Student: The target is gluconokinase from Gammaproteobacteria.

Target sequence: MTDVPKLLVVMGVSGSGKTTLARQLADQLDFAFMEADEFHSDEARQKMARAEPLDDEMREPWLNSMCQHLTRHQQSTVLAYSGLRRRHRQRFRELGYDTGFIWLHGQFDDIRRRLDNRQGHYMPASLLTSQFRDLEMPKGETDILMLDIHCNPKQLLTRATAAVSLLYRSA

Starting minibinder: DEIIFKIFLAFKQGKDLSLEIDKSKLKTEEGRKEQLEEIERNLREKLKGEKDGEDIVERLVKVFAAEIDVRAEQ

In silico complex, binder last:
Amino acid sequence: MTDVPKLLVVMGVSGSGKTTLARQLADQLDFAFMEADEFHSDEARQKMARAEPLDDEMREPWLNSMCQHLTRHQQSTVLAYSGLRRRHRQRFRELGYDTGFIWLHGQFDDIRRRLDNRQGHYMPASLLTSQFRDLEMPKGETDILMLDIHCNPKQLLTRATAAVSLLYRSA
Amino acid sequence: DEIIFKIFLAFKQGKDLSLEIDKSKLKTEEGRKEQLEEIERNLREKLKGEKDGEDIVERLVKVFAAEIDVRAEQ
């Protein structure tokens, strides 16, 4: 039986914990793990290091690179990806995968505090504000399950593990 | 599946009282079990006659069990 590969996208703004959770879920599911930030060009990485927002010209090659990787490998994957724009989320639905999303939702101030507490990492409030502004709230997207991040990482994993069972049928 | 999403969303928004978790009953294993059993009964009634209803109940029960576990620790 050839099953369609599954793509689980863990989405949210910076500081929501998407990378940590996505890695944990990939381990539990025995899926590949994919980190969207690793698909940026050197130019985009330098711009982000200067606390400058990315423009659409830089976002398209980034998105294309991720989609090409997924199309080439066709293996079940958990992707940590911000997923802020509806049309960008749609691209991942069109790759031949059984795609579902977990949206890590939190209040600006809570996420700001998380970012302020991270050692050796700095993100100005203006960049976080830009990400909240760019986030197109999911509407009518029944493959996106929202999880509130106002809990500790173990509790978040417990909630996320159960949410995966809603996105994909039990065997 | 749209019905699963609707039930999940209604629970997250606190708009369906039959799916509410009473935190005061979560201090004991017995209370947690009773809460989950009540929610399972309500889910079975909501999904009575629904195609694939048993599978849908089973998947949703896992979500509520996880939520009960989390809230018992908070």

All structures and effects discussed here are a model's predictions, plausible but untested by experiment.

How does the variant A66R/E73K fare?

Tutor: Binder Ala66 rests against target Thr158, and binder Glu73 hydrogen-bonds to target Gln155. The calculation strongly disfavors the pair and finds no reliable binding position. Arginine may be too bulky here, or the hydrogen bond may be missed; the two effects cannot be separated.

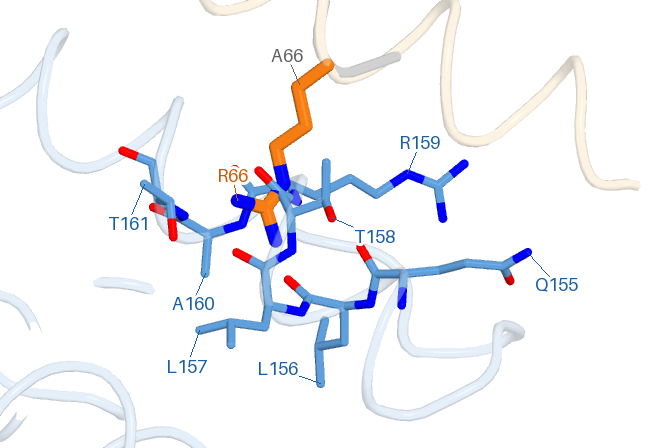
A66R overlaid on the starting pose near target Gln155, Thr158 and Arg159, with the old side chain gray, the new one orange and target residues blue. Dashes in these pictures mark polar contacts in a single prediction; only those that persist from model to model count as bonds in the text.

Student: What about R59Q?

Tutor: Binder Arg59, on helix 3, hydrogen-bonds to the backbone of target Ser165 and Leu166, and lies against Leu166 and the like-charged Arg169. Glutamine is heavily disfavored, leaving the binder's placement uncertain. It is probably too short to make the same bonds.

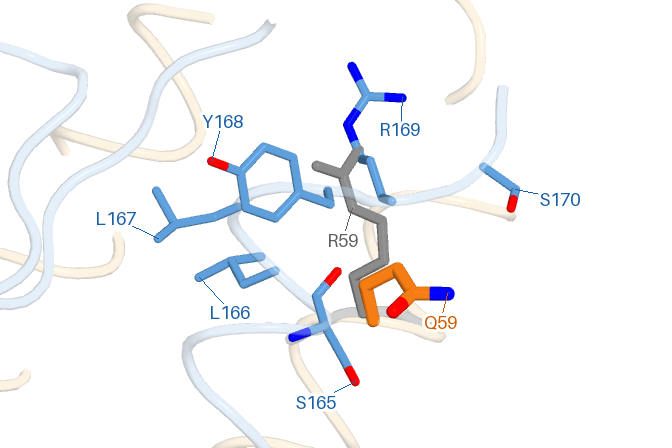
R59Q beside target Ser165, Leu166 and Arg169.

Student: And K62G/V70A?

Tutor: Binder Lys62 only grazes target Ala162, Ser165 and Ser170, while binder Val70 nestles among target Gln155, Thr158 and Arg159. This variant is strongly disfavored, with no dependable docking. Glycine may destabilize the helix, and alanine may leave a gap.

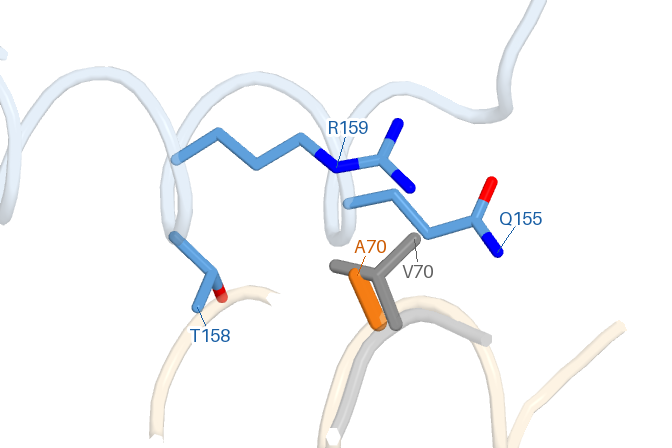
V70A among target Gln155, Thr158 and Arg159.

Student: What happens with F8Y/D69K?

Tutor: Binder Phe8, on helix 1, contacts target Leu145 and Leu166; binder Asp69 has no lasting target partner. The calculation favors this variant, which becomes the working design. Tyr8 keeps both leucine contacts and adds a hydrogen bond to the backbone of target Met146, while Lys69 merely brushes target Thr158. The new hydroxyl is a plausible explanation, though neither mutation is tested alone.

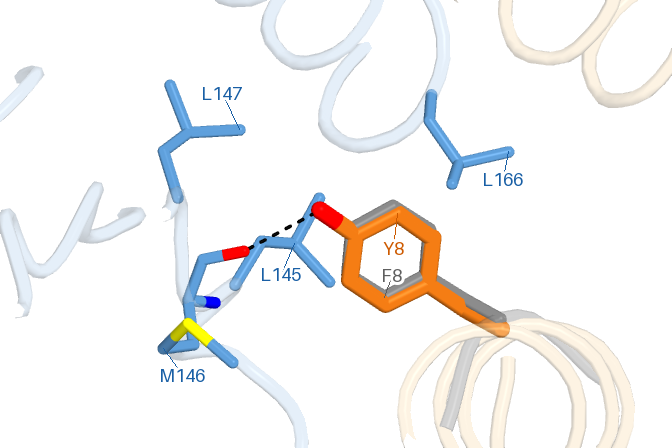
F8Y beside target Leu145, Met146 and Leu166.

Student: How does I4N/Q74M compare with that?

Tutor: Binder Ile4 lies against target Leu166, and the binder's terminal Gln74 skims target His150, Cys151, Gln155 and Arg159. The pair is disfavored by a wide margin. Met74 contacts target Cys151, but Asn4 only grazes target Thr142.

Helix 1 also changes partners. Binder Tyr8 trades target Leu145 and its Met146 bond for Thr142, which binder Phe5 releases, while binder Ile7 and Phe11 meet target Leu166 and Leu145, respectively. Losing a hydrophobic anchor may let the helix slip, although Met74 could contribute.

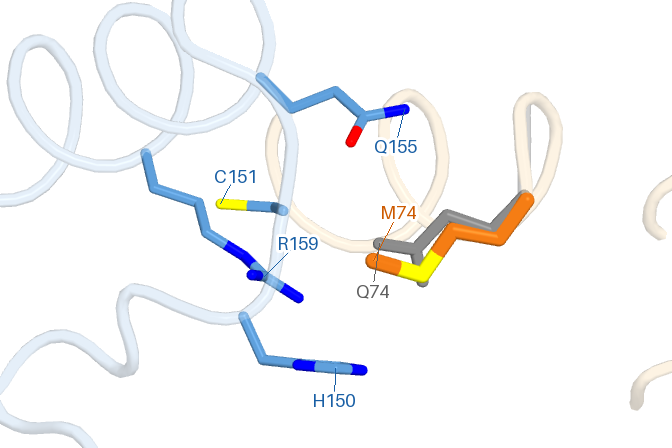
Q74M near target His150, Cys151, Gln155 and Arg159.

Student: What does V70D do?

Tutor: Binder Val70 sits against Gln155, Thr158 and Arg159 of the target helix. Aspartate is strongly disfavored, and no trustworthy complex emerges. Burying a carboxylate probably costs more than the nearby arginine can repay.

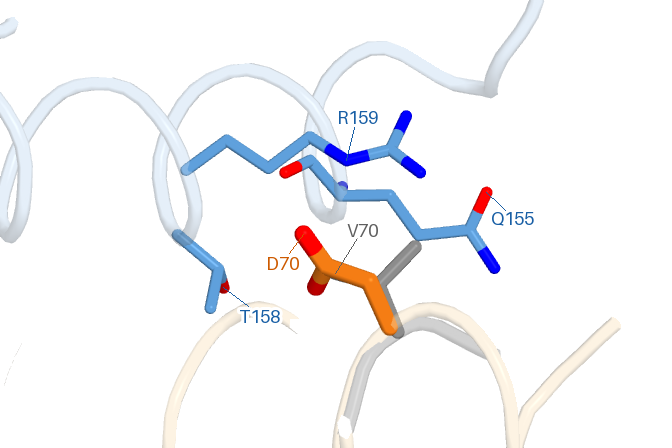
V70D overlaid on the working design's pose, with target Gln155, Thr158 and Arg159.

Student: And Y8W?

Tutor: Binder Tyr8 touches target Leu145 and Leu166 and bonds to the Met146 backbone. The calculation heavily disfavors tryptophan, which retains only the Leu145 contact. The larger ring lacks the hydroxyl and apparently fits poorly between the leucines.

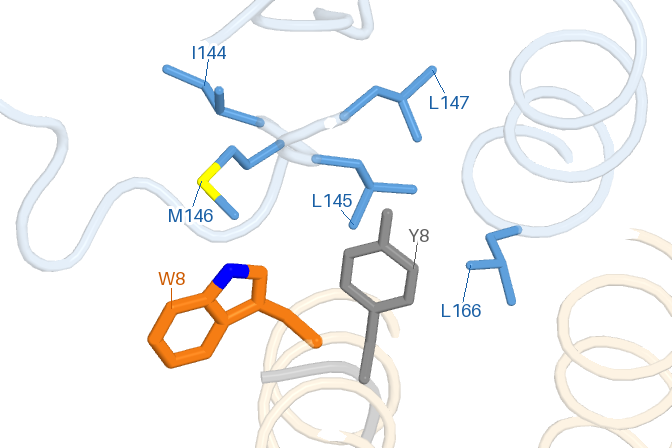
Y8W with target Leu145, Met146 and Leu166.

Student: How about R59V?

Tutor: This replaces the binder arginine that bonds to the backbone of target Ser165 and Leu166. Valine is strongly disfavored. It still touches target Leu166 and Arg169, but its side chain cannot hydrogen-bond. Together with the glutamine result, this suggests that the position needs both reach and hydrogen-bond donors.

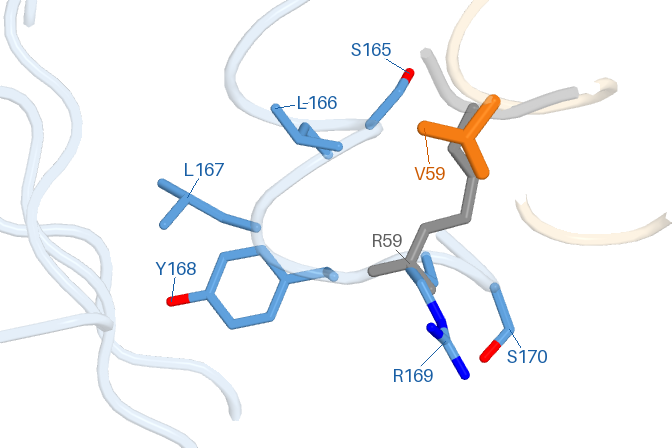
R59V next to target Ser165, Leu166 and Arg169.

Student: What comes of K12N/V70I?

Tutor: Binder Lys12 lightly brushes target Met146, and binder Val70 fits against target Gln155, Thr158 and Arg159. The pair is sharply disfavored, and the model cannot place the binder with confidence. Even one extra methyl group might crowd position 70, but Asn12 could also be responsible.

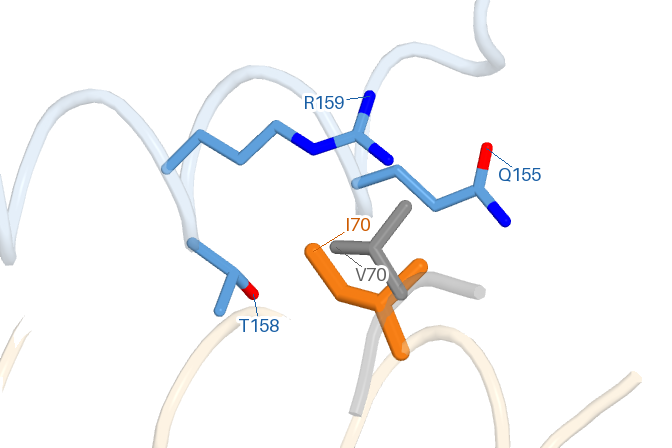
V70I among target Gln155, Thr158 and Arg159.

Student: What about A66Y?

Tutor: The methyl group of binder Ala66 meets target Thr158. Tyrosine is strongly disfavored, with no reliable binding arrangement. The two helices probably lie too close here to admit a ring.

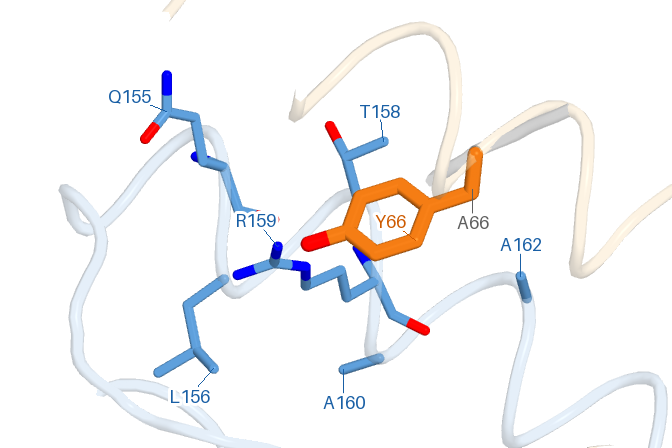
A66Y overlaid on the working design's pose, near target Thr158, Arg159 and Ala162.

Student: And D55E/E67F?

Tutor: Binder Asp55 and Glu67 form salt bridges with target Arg169 and Arg159, respectively. The calculation heavily disfavors this variant and leaves its docking unresolved. Phenylalanine removes one partner charge, while the longer glutamate may misplace the other. Either could matter.

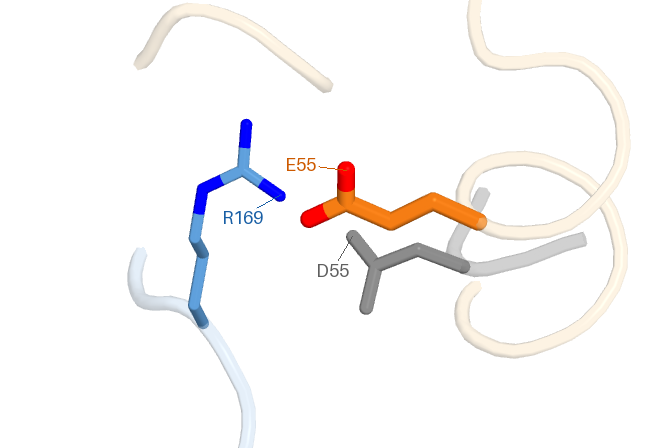
D55E overlaid on the working design's pose beside target Arg169.

Student: How does K12M fare?

Tutor: Binder Lys12 makes only glancing contact with target Met146. Methionine is about neutral in the calculation, so the working design keeps lysine. Met12 does settle against target Met146, but that extra contact seems to bring little net benefit.

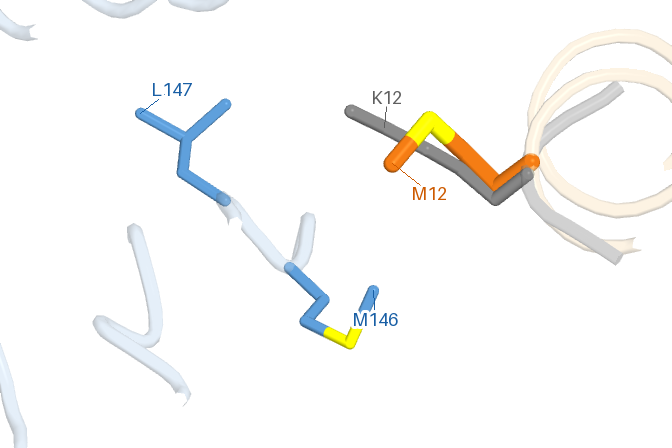
K12M near target Met146 and Leu147.

Student: What does A66V do?

Tutor: Binder Ala66 touches target Thr158. Valine is disfavored by the calculation. It reaches target Thr158, Arg159 and Ala162, but binder Val70 loses its own contact with Thr158. Added bulk may wedge the helices apart, which would fit the larger penalty for tyrosine.

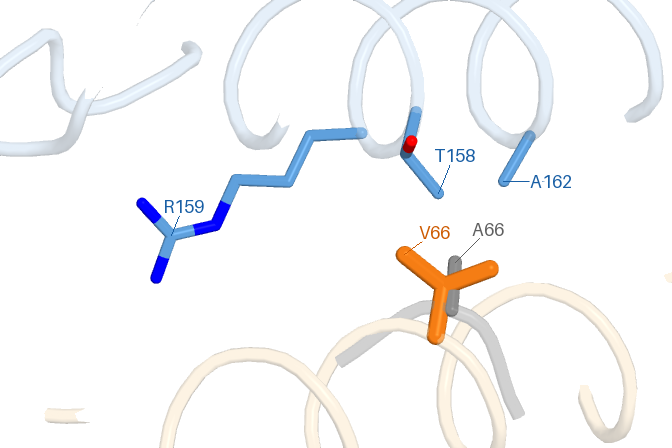
A66V against target Thr158, Arg159 and Ala162.

Student: And F5Y?

Tutor: Binder Phe5 leans on Thr142 in a target loop. Tyrosine is favored and joins the working design. It touches the same threonine, so the contacts do not explain the gain; a hydroxyl may simply suit this polar loop.

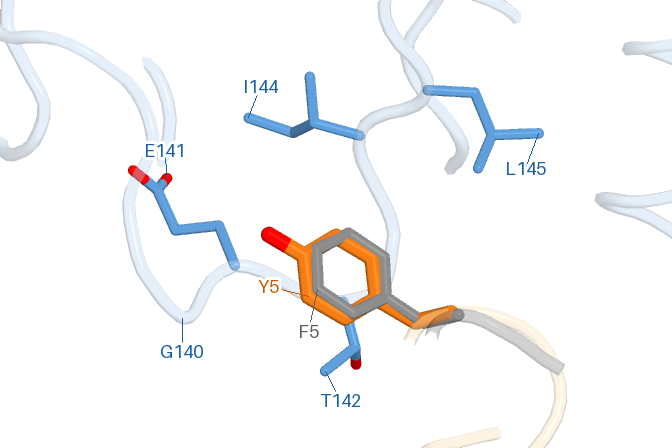
F5Y near target Gly140, Glu141 and Thr142.

Student: What about L60F?

Tutor: Binder Leu60, on helix 3, contacts target Leu166. The calculation favors phenylalanine, and it is carried forward. Phe60 keeps that contact, while the backbone of binder Arg59 gains a hydrogen bond to target Ser165. Binder Lys12 also comes near the like-charged target Arg159. The larger hydrophobic side chain may seat the binder well enough to outweigh that repulsion.

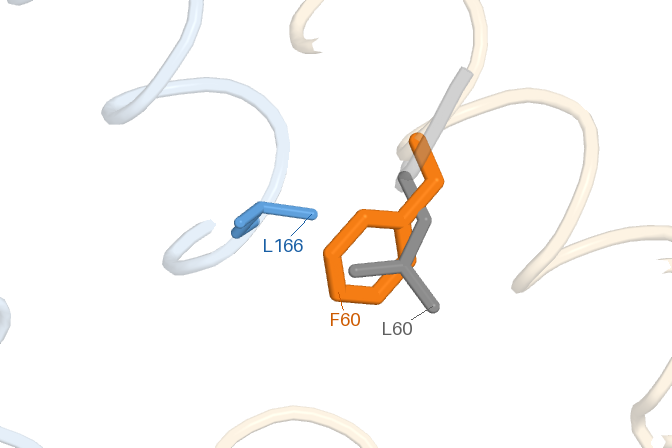
L60F beside target Leu166.

Student: How does Y8L/K69A compare?

Tutor: Binder Tyr8 contacts target Leu145 and Leu166 and bonds to the Met146 backbone; binder Lys69 grazes target Thr158. The pair is strongly disfavored. Leu8 retains only target Leu166, and Ala69 has no persistent contact. Binder Asp55 loses its salt bridge to target Arg169, though binder Arg71 no longer sits near the like-charged target Arg159. Losing tyrosine's interactions is a likely cause, as with Y8W, but K69A may share the blame.

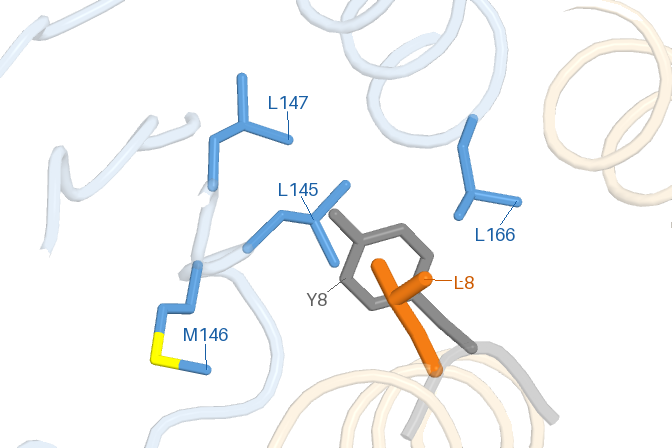
Y8L with target Leu145, Met146 and Leu166.

Student: Which design comes out best overall?

Tutor: The working design with F5Y/F8Y/L60F/D69K. It is strongly favored over the start, and its interface is predicted with confidence.

Final sequence: DEIIYKIYLAFKQGKDLSLEIDKSKLKTEEGRKEQLEEIERNLREKLKGEKDGEDIVERFVKVFAAEIKVRAEQ

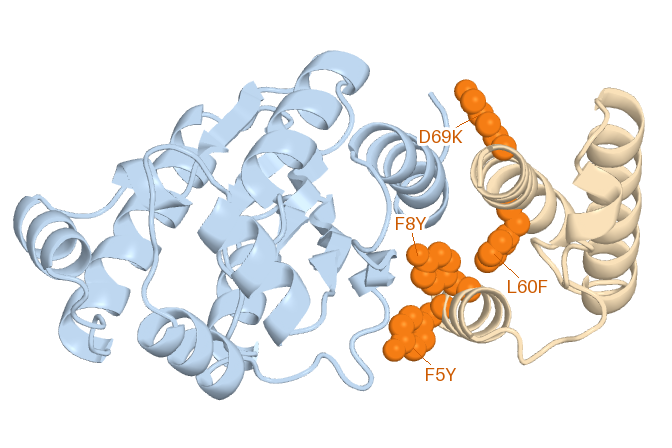
The whole final complex, with the target pale blue, the binder pale orange and side chains that differ from the start as orange spheres.

Student: So what does this target want from a binder?

Tutor: The predictions favor a hydrophobic cluster around target Leu166, formed by binder Ile4, Tyr8, Phe60 and Val63. Tyrosine suits binder position 8, where it also covers target Leu145 and bonds to the Met146 backbone, and binder position 5, beside target Thr142.

On helix 3, they favor Arg59 for bonding to the target backbone, with small Ala66 and compact Val70 against the target helix. Binder Asp55 and Glu67 supply negative charges for target Arg169 and Arg159, although they are only changed together.

The calculation argues against enlarging binder position 66, putting aspartate at 70, shortening Arg59 or replacing Tyr8 with tryptophan. Paired mutations also suggest caution with a polar residue at 4, a different size at 70 or changes to the salt bridges. An added contact is not enough by itself, especially when it costs a neighbor its own.